User: The target is a PqqD family protein from Streptomyces.

Target sequence: MVLHSIRRTARRTGGERPPQKAVVEGLRAEPDLMAKVLPDGRLDLFSPRTGIRHRCGPLGTSMWIALQQNDWDPGRAAAELAPLWGGDEEGIRAELNGWVGEFLAAGLLTIRPH

Starting antibody Fv, numbered sequentially along each chain: VH: QVQLQESGPGLVKPSETLSLTCTVSGFSVGVFFNVWVRQAPGKGLEWLGVIPPNLKTNYNTPFTSRLTISVDTSKNQFSLKLSSVTAADTAVYYCARPDPLGLGHWGQGTLVTVSS VL: EIVLTQSPDFQSVTPKEKVTITCRASQSVKKFLHWYQQKPDQSPKLLIKHATTLESGIPSRFSGSGSGTDFTLTINSLEAEDAATYYCQQSQSGKGTFGQGTKLEIK

Predicted complex (target, then binder):
């Protein structure tokens, strides 16, 4: 999958009209995000810009690292790790997408506008 | 500095359980993939299994009924238990970690002999 | 189950020669094929990952090629310290199966 960004461009909604076709945009981490992996594998994330703090367990740490090493592209990360994930690219992609959703909701990742 | 070191008894009696521990440093055992490999004297490398961060282990087919791999994050260790051993299980046992796909980090290995 | 078959099992080689070792997979492993060197009484050492990528710190005389089912490890201008046993390993199946090994000795 070619790296691209997804952004739903919504006009002011009028009933049943779907948003215009989403332009896929790359994920990116908050600028100047401070990340610390604790000895027990937990990940501490802090944005000095927004004041957001977030902590996740070792699995979340693993997924954060995989995303970071793959230019924040979950498809690329899934393809790279599938061999170690029992050959289950679909399963590791689902895992990564779930964590992307969590990091987006926490304000630690953003989608670059097209 | 990533380091792995195997420890455990060097002698195990037939029909008993072989139990080994890998102590890791330079990374958290819960964040990365942790692998066991063995090598019988004069023989080739044999992949045993992996424990991923989601703890859903994957074992080499001949070992699925006898092998348990587990993680202890509080001690930064992962372990191997192989039940009902025979002389065929005599080998040097290695712990290893992929980086990210090839096994780039290995312990020094520990010989386990299965003998009466 | 994926079986990796190496050739040759054993080769006696002269320093400065070009040496090739092959690994054939019983079914496609794509690029997920890795090469290791093991000297007596030592742990294996990763040489090549993803069929072609040289591991950091490994001399450039080592190279890997191939994809799918047929792979080659090449040592260009053999050095005396390259006497060792060489293994291929696939990771495509989620199980890290090894080939049977190829032992190189110096004449």
């Amino acid at each position: 999958m070619v790296l691209h960004s997804i952004r739903r461009t919504a006009r002011r909604t009028g009933g049943e009209r779907p948003p215009q076709k989403a332009v896929v945009e790359g994920l990116r981490a908050e600028p100047d995000l401070m990340a610390k992996v604790l000895p027990d594998g937990r990940l501490d994330l802090f944005s000095p810009r927004t004041g957001i703090r977030h902590r996740c367990g070792p699995l979340g740490t693993s997924m954060w690292i995989a995303l970071q090493q793959n230019d924040w592209d979950p498809g690329r990360a899934a393809a790279e790790l599938a061999p170690l994930w029992g050959g289950d690219e679909e399963g590791i992609r689902a895992e990564l997408n779930g964590w992307v959703g969590e990091f987006l909701a926490a304000g630690l990742l953003t989608i670059r506008p097209h | 500095q990533v380091q792995l070191q195997e420890s455990g008894p060097g002698l195990v009696k037939p029909s008993e359980t072989l139990s080994l521990t890998c102590t890791v440093s330079g990374f958290s055992v819960g964040v990365f993939f942790n692998v066991w490999v063995r090598q019988a004297p004069g023989k080739g490398l044999e992949w045993l299994g992996v424990i991923p961060p989601n703890l859903k282990t994957n074992y080499n087919t001949p070992f699925t009924s006898r092998l348990t791999i587990s993680v202890d994050t509080s001690k930064n260790q992962f372990s191997l238990k192989l039940s009902s051993v025979t002389a065929a299980d005599t080998a040097v046992y290695y712990c290893a970690r992929p980086d990210p796909l090839g096994l780039g980090h290995w312990g020094q290995g520990t010989l386990v002999t299965v003998s009466s | 189950e994926i079986v990796l078959t190496q050739s040759p099992d054993f080769q006696s080689v002269t320093p400065k020669e070009k040496v090739t070792i092959t690994c054939r997979a019983s079914q496609s492993v794509k690029k997920f094929l890795h090469w290791y060197q093991q000297k007596p009484d030592q742990s294996p050492k990763l040489l090549i990952k993803h069929a072609t990528t040289l591991e950091s710190g490994i001399p450039s005389r080592f190279s890997g090629s191939g994809s799918g089912t047929d792979f080659t490890l090449t040592i260009n201008s053999l050095e005396a310290e390259d006497a060792a046993t060489y293994y291929c390993q696939q990771s495509q199946s989620g199980k890290g199966t090894f080939g049977q090994g190829t032992k190189l000795e110096i004449k």

Advisor: Every structure and effect on binding here is a prediction, presumably a reasonable guess but not a measurement.

User: What does heavy S28->A do?

Advisor: It gives a predicted gain and becomes the current lead. In CDR-H1, serine and alanine both only graze the target's P39, D40 and G41. The mutation removes a hydroxyl, but the contacts don't show why that helps.

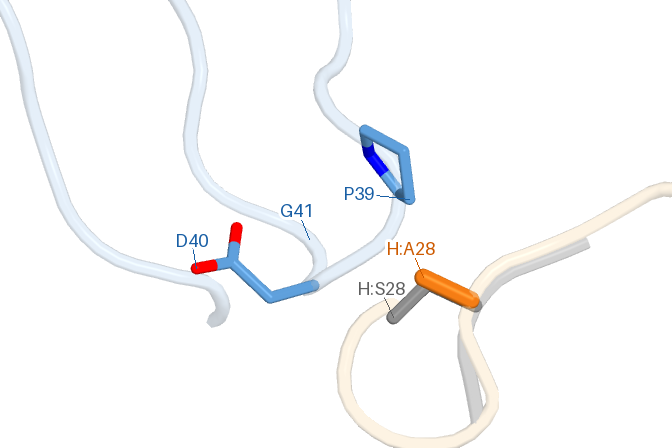
Heavy S28->A near target P39, D40 and G41, with the old side chain gray, the new one orange and target residues blue. Each close-up shows one of several predicted models, with close polar atoms joined by dashes; a bond that most other predictions lack is treated as absent in the text.

User: What about heavy N54->W, in CDR-H2?

Advisor: The modelled interaction gets much weaker. Asparagine rests against target W85, whereas the tryptophan variant cannot be placed reliably. The large ring may not fit there, though no dependable contacts confirm it.

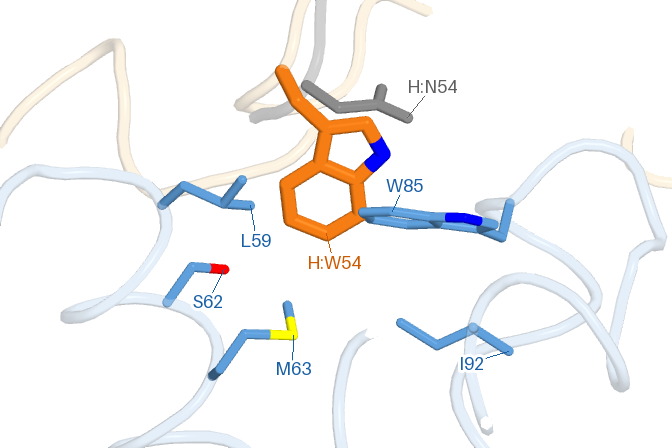
Heavy N54->W laid onto the earlier design's pose, with target L59, S62 and W85.

User: And light F32->Y, in CDR-L1?

Advisor: That is a predicted loss, so the lead stays. Either ring lies against target P83, and the contacts leave the cost of the added hydroxyl unexplained.

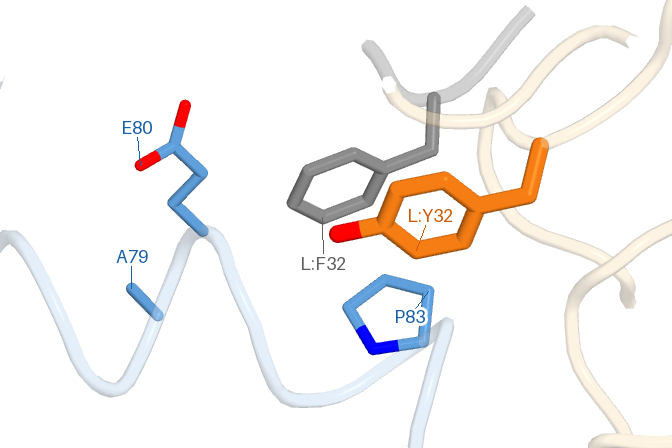
Light F32->Y with target A79, E80 and P83.

User: How does heavy V31->I fare?

Advisor: It weakens the modelled interaction. This CDR-H1 valine nestles against target G41, P58, T61 and S62, with a backbone hydrogen bond to S62. Isoleucine keeps the bond but loses the packing against S62, and heavy P100 loses contact with target E80. One extra carbon seems enough to disturb a close fit.

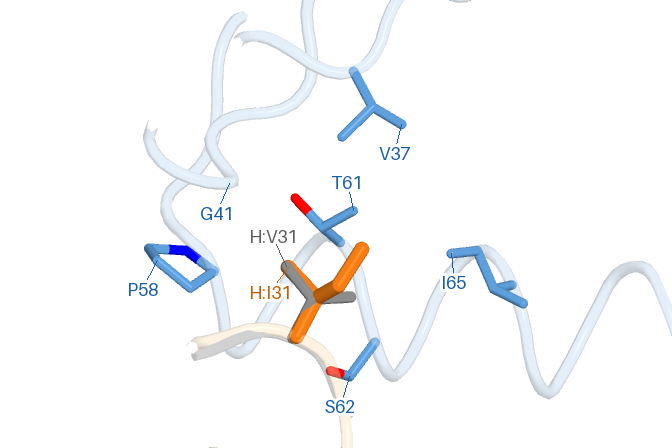
Heavy V31->I with target G41, P58, T61 and S62.

User: What happens with heavy L101->Y, in CDR-H3?

Advisor: A large predicted loss follows. Leucine sits against P83 and L84 on a target helix, while tyrosine only brushes E80. That nonpolar patch probably suits a branched aliphatic side chain better than a longer ring with a polar tip.

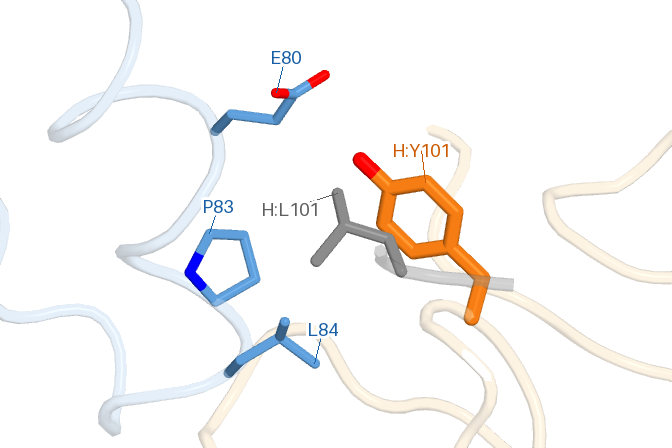
Heavy L101->Y with target E80, P83 and L84.

User: And heavy N54->S?

Advisor: The modelled interaction becomes far weaker. Asparagine's contact with target W85 gives way to an uncertain placement. Since both a smaller and a larger replacement fare badly, the position may depend on asparagine's particular shape and polarity.

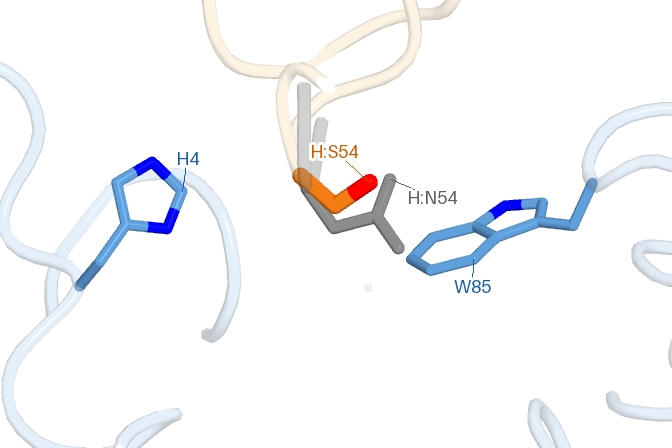
Heavy N54->S with target H4 and W85.

User: What about its neighbor, heavy P53->R?

Advisor: This also brings a large predicted loss. Proline fits against L59 and S62 on a target helix, but the arginine variant yields no trustworthy arrangement. A long, charged side chain may be a poor substitute for a compact ring that restrains CDR-H2.

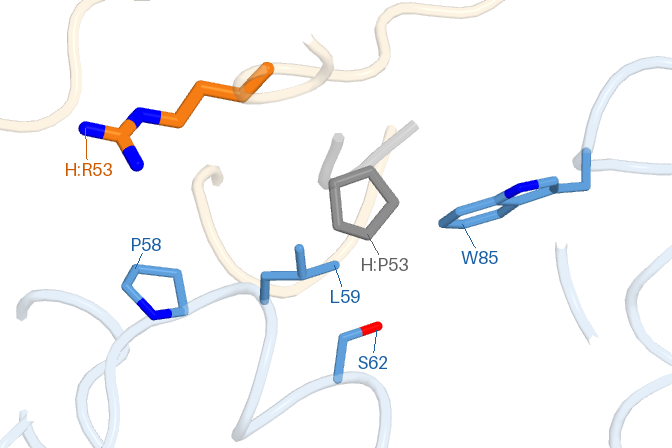
Heavy P53->R laid onto the earlier design's pose, with target P58, L59, S62 and W85.

User: What does light G94->Y do, in CDR-L3?

Advisor: The modelled interaction gets weaker. Glycine skims target P83, G86 and G87, and tyrosine makes firmer contact with G86. That contact may not repay the loss of glycine's backbone freedom.

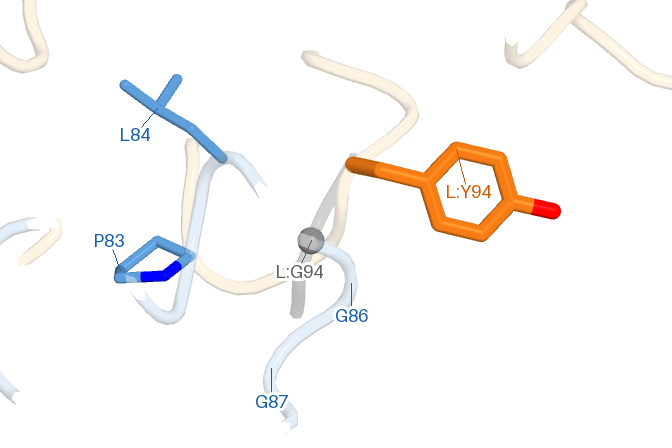
Light G94->Y with target P83, L84, G86 and G87.

User: How about heavy P100->R/light G96->W?

Advisor: Together they give a large predicted gain, and this variant becomes the current lead. In CDR-H3, proline simply rests on target E80. Arginine forms a salt bridge with that acidic side chain, lies against target Q69 and hydrogen-bonds to its backbone.

In CDR-L3, glycine has no consistent contact, whereas tryptophan covers target L84 and hydrogen-bonds to the backbone of target P83. Both new side chains offer reach and hydrogen-bond donors, but this variant cannot divide the credit between them.

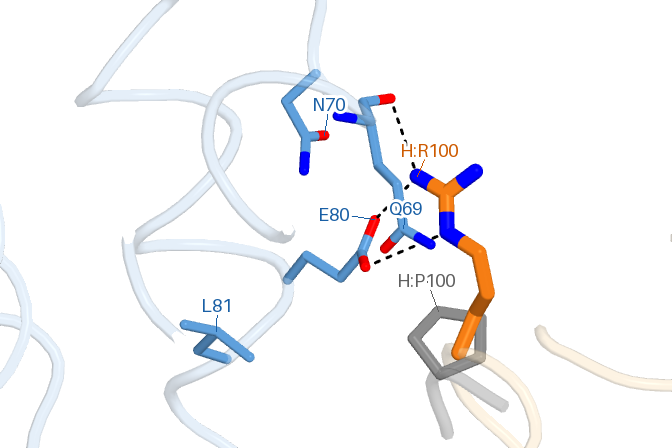
Heavy P100->R with target Q69, N70, E80 and L81.

User: What does light F32->Y do on this lead?

Advisor: The prediction is essentially unchanged, and the mutation is not kept. Phenylalanine leans on target P83, while tyrosine just grazes A79. The same mutation is a predicted loss on the earlier lead, so its effect appears to depend on the surrounding interface.

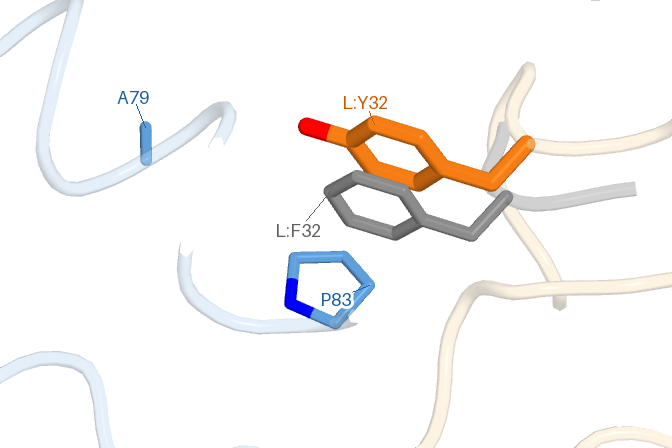
Light F32->Y with target A79 and P83.

User: And on the other chain, heavy F32->W?

Advisor: It comes out as a predicted loss. This CDR-H1 phenylalanine hardly reaches target I65, while tryptophan presses against S62, I65 and L81. However, heavy V31 loses its packing against target S62, and heavy P53 its contact with target L59. The bigger ring seems to gain contact at its neighbors' expense.

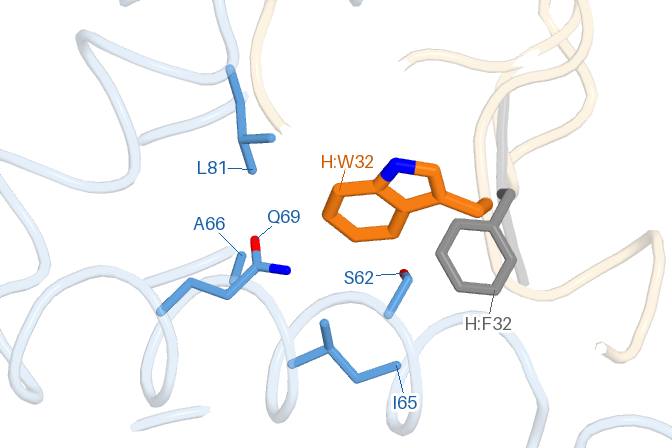
Heavy F32->W with target S62, I65 and L81.

User: How does heavy R100->L compare?

Advisor: The modelled interaction weakens, so arginine stays. Leucine only skims target Q69, N70, E80, L81 and L84, without the salt bridge or hydrogen bond. Light W96 remains and even adds packing against target P83, which suggests that arginine's polar contacts matter in their own right.

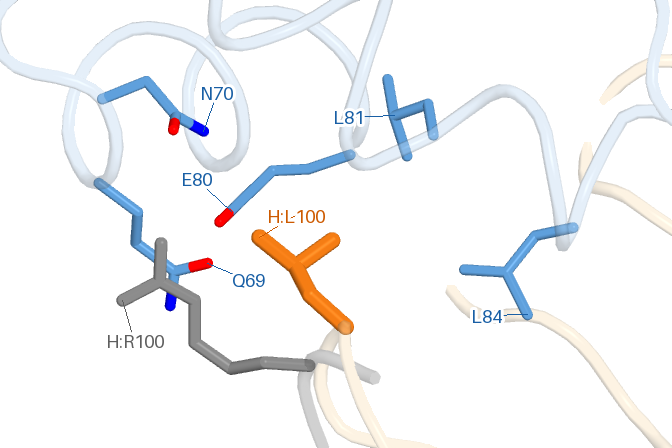
Heavy R100->L with target Q69, N70, E80, L81 and L84.

User: What about light F32->L?

Advisor: Predicted binding holds about level, and the lead is unchanged. Leucine gives up the ring's contact with target P83 and finds no lasting replacement, so that contact seems to contribute little in this lead.

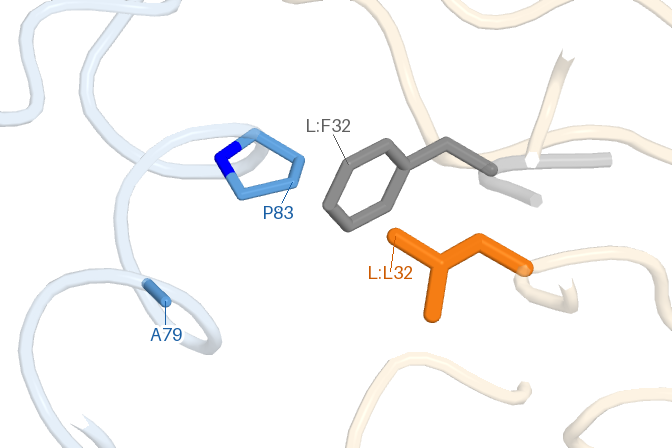
Light F32->L with target A79 and P83.

User: What comes of heavy F33->W, in CDR-H1?

Advisor: There is no clear predicted gain or loss, so phenylalanine stays. Both rings sit against target L81, L84 and W85. Tryptophan adds a hydrogen bond to the L84 backbone, but heavy P52 loses contact with target W85, and the two changes may cancel.

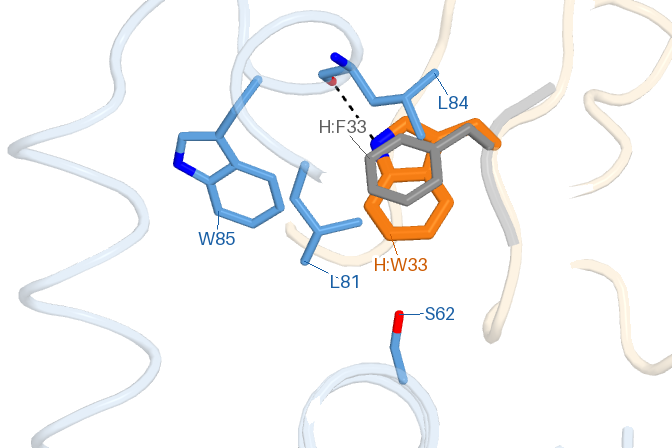
Heavy F33->W with target L81, L84 and W85.

User: And heavy P53->S?

Advisor: The predicted loss is large. Proline contacts target L59 and S62; serine keeps L59, reaches W85 and hydrogen-bonds to S62. Heavy F32 also gains contact with target S62 and I65, including a backbone hydrogen bond to S62. But heavy V31 loses its own bond to S62, and heavy F33 comes away from target L81 and W85. As the arginine variant also suggests, proline may hold a loop shape that the wider interface relies on.

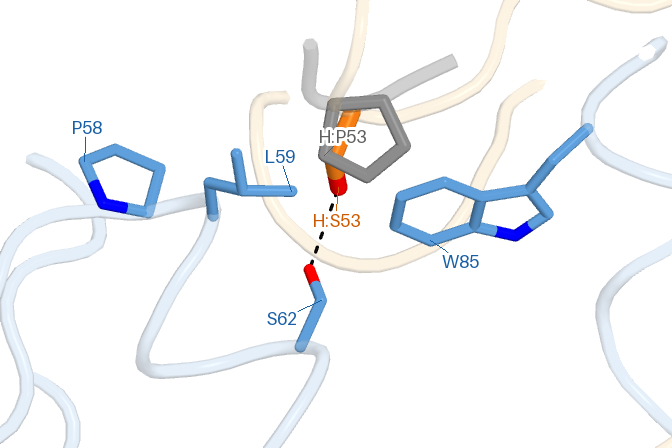
Heavy P53->S with target P58, L59, S62 and W85.

User: What does light S93->N do, in CDR-L3?

Advisor: The modelled interaction gets stronger, making this the current lead. Serine has no persistent target contact, while asparagine lightly meets the target loop at G86 and G87. Its longer reach may help, but such faint contact doesn't fully explain the result.

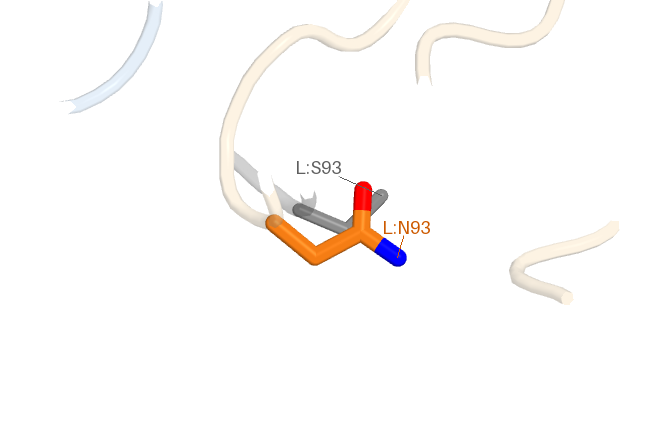
Close-up of light S93->N.

User: Which design is best overall, and what does this target want from a binder?

Advisor: The best design is the current lead: VH: QVQLQESGPGLVKPSETLSLTCTVSGFAVGVFFNVWVRQAPGKGLEWLGVIPPNLKTNYNTPFTSRLTISVDTSKNQFSLKLSSVTAADTAVYYCARPDRLGLGHWGQGTLVTVSS VL: EIVLTQSPDFQSVTPKEKVTITCRASQSVKKFLHWYQQKPDQSPKLLIKHATTLESGIPSRFSGSGSGTDFTLTINSLEAEDAATYYCQQSQNGKWTFGQGTKLEIK

It carries heavy S28->A/P100->R and light S93->N/G96->W, with a confidently modelled interface and a large predicted gain over the start.

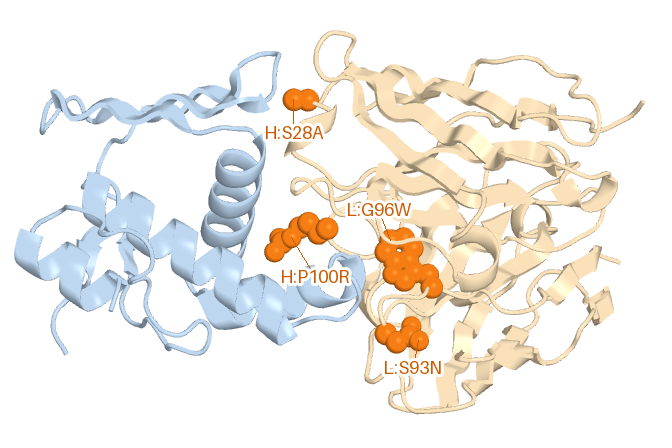
The whole final complex, with the target pale blue, the binder pale orange and side chains that differ from the start as orange spheres.

The predictions favor compact side chains against the target helix around P58 to S62: valine at heavy 31, proline at heavy 53 and asparagine at heavy 54, which joins heavy P52 against target W85.

Around the target's nonpolar L81, P83, L84 and W85, they favor an aromatic ring at heavy 33, accompanied by heavy P98, with leucine at heavy 101 beside target E80. They also favor the pairing of arginine at heavy 100, for target E80 and the Q69 backbone, with tryptophan at light 96, for target L84 and the P83 backbone.

At the edges, alanine is preferred at heavy 28 and asparagine at light 93, while light 32 tolerates tyrosine or leucine once that pairing is present. The predictions argue against replacing heavy P53 or N54, swapping heavy R100 for a nonpolar residue, or adding bulk at heavy 31, 32 or 101 or light 94. New contacts tend not to pay here when they displace existing ones.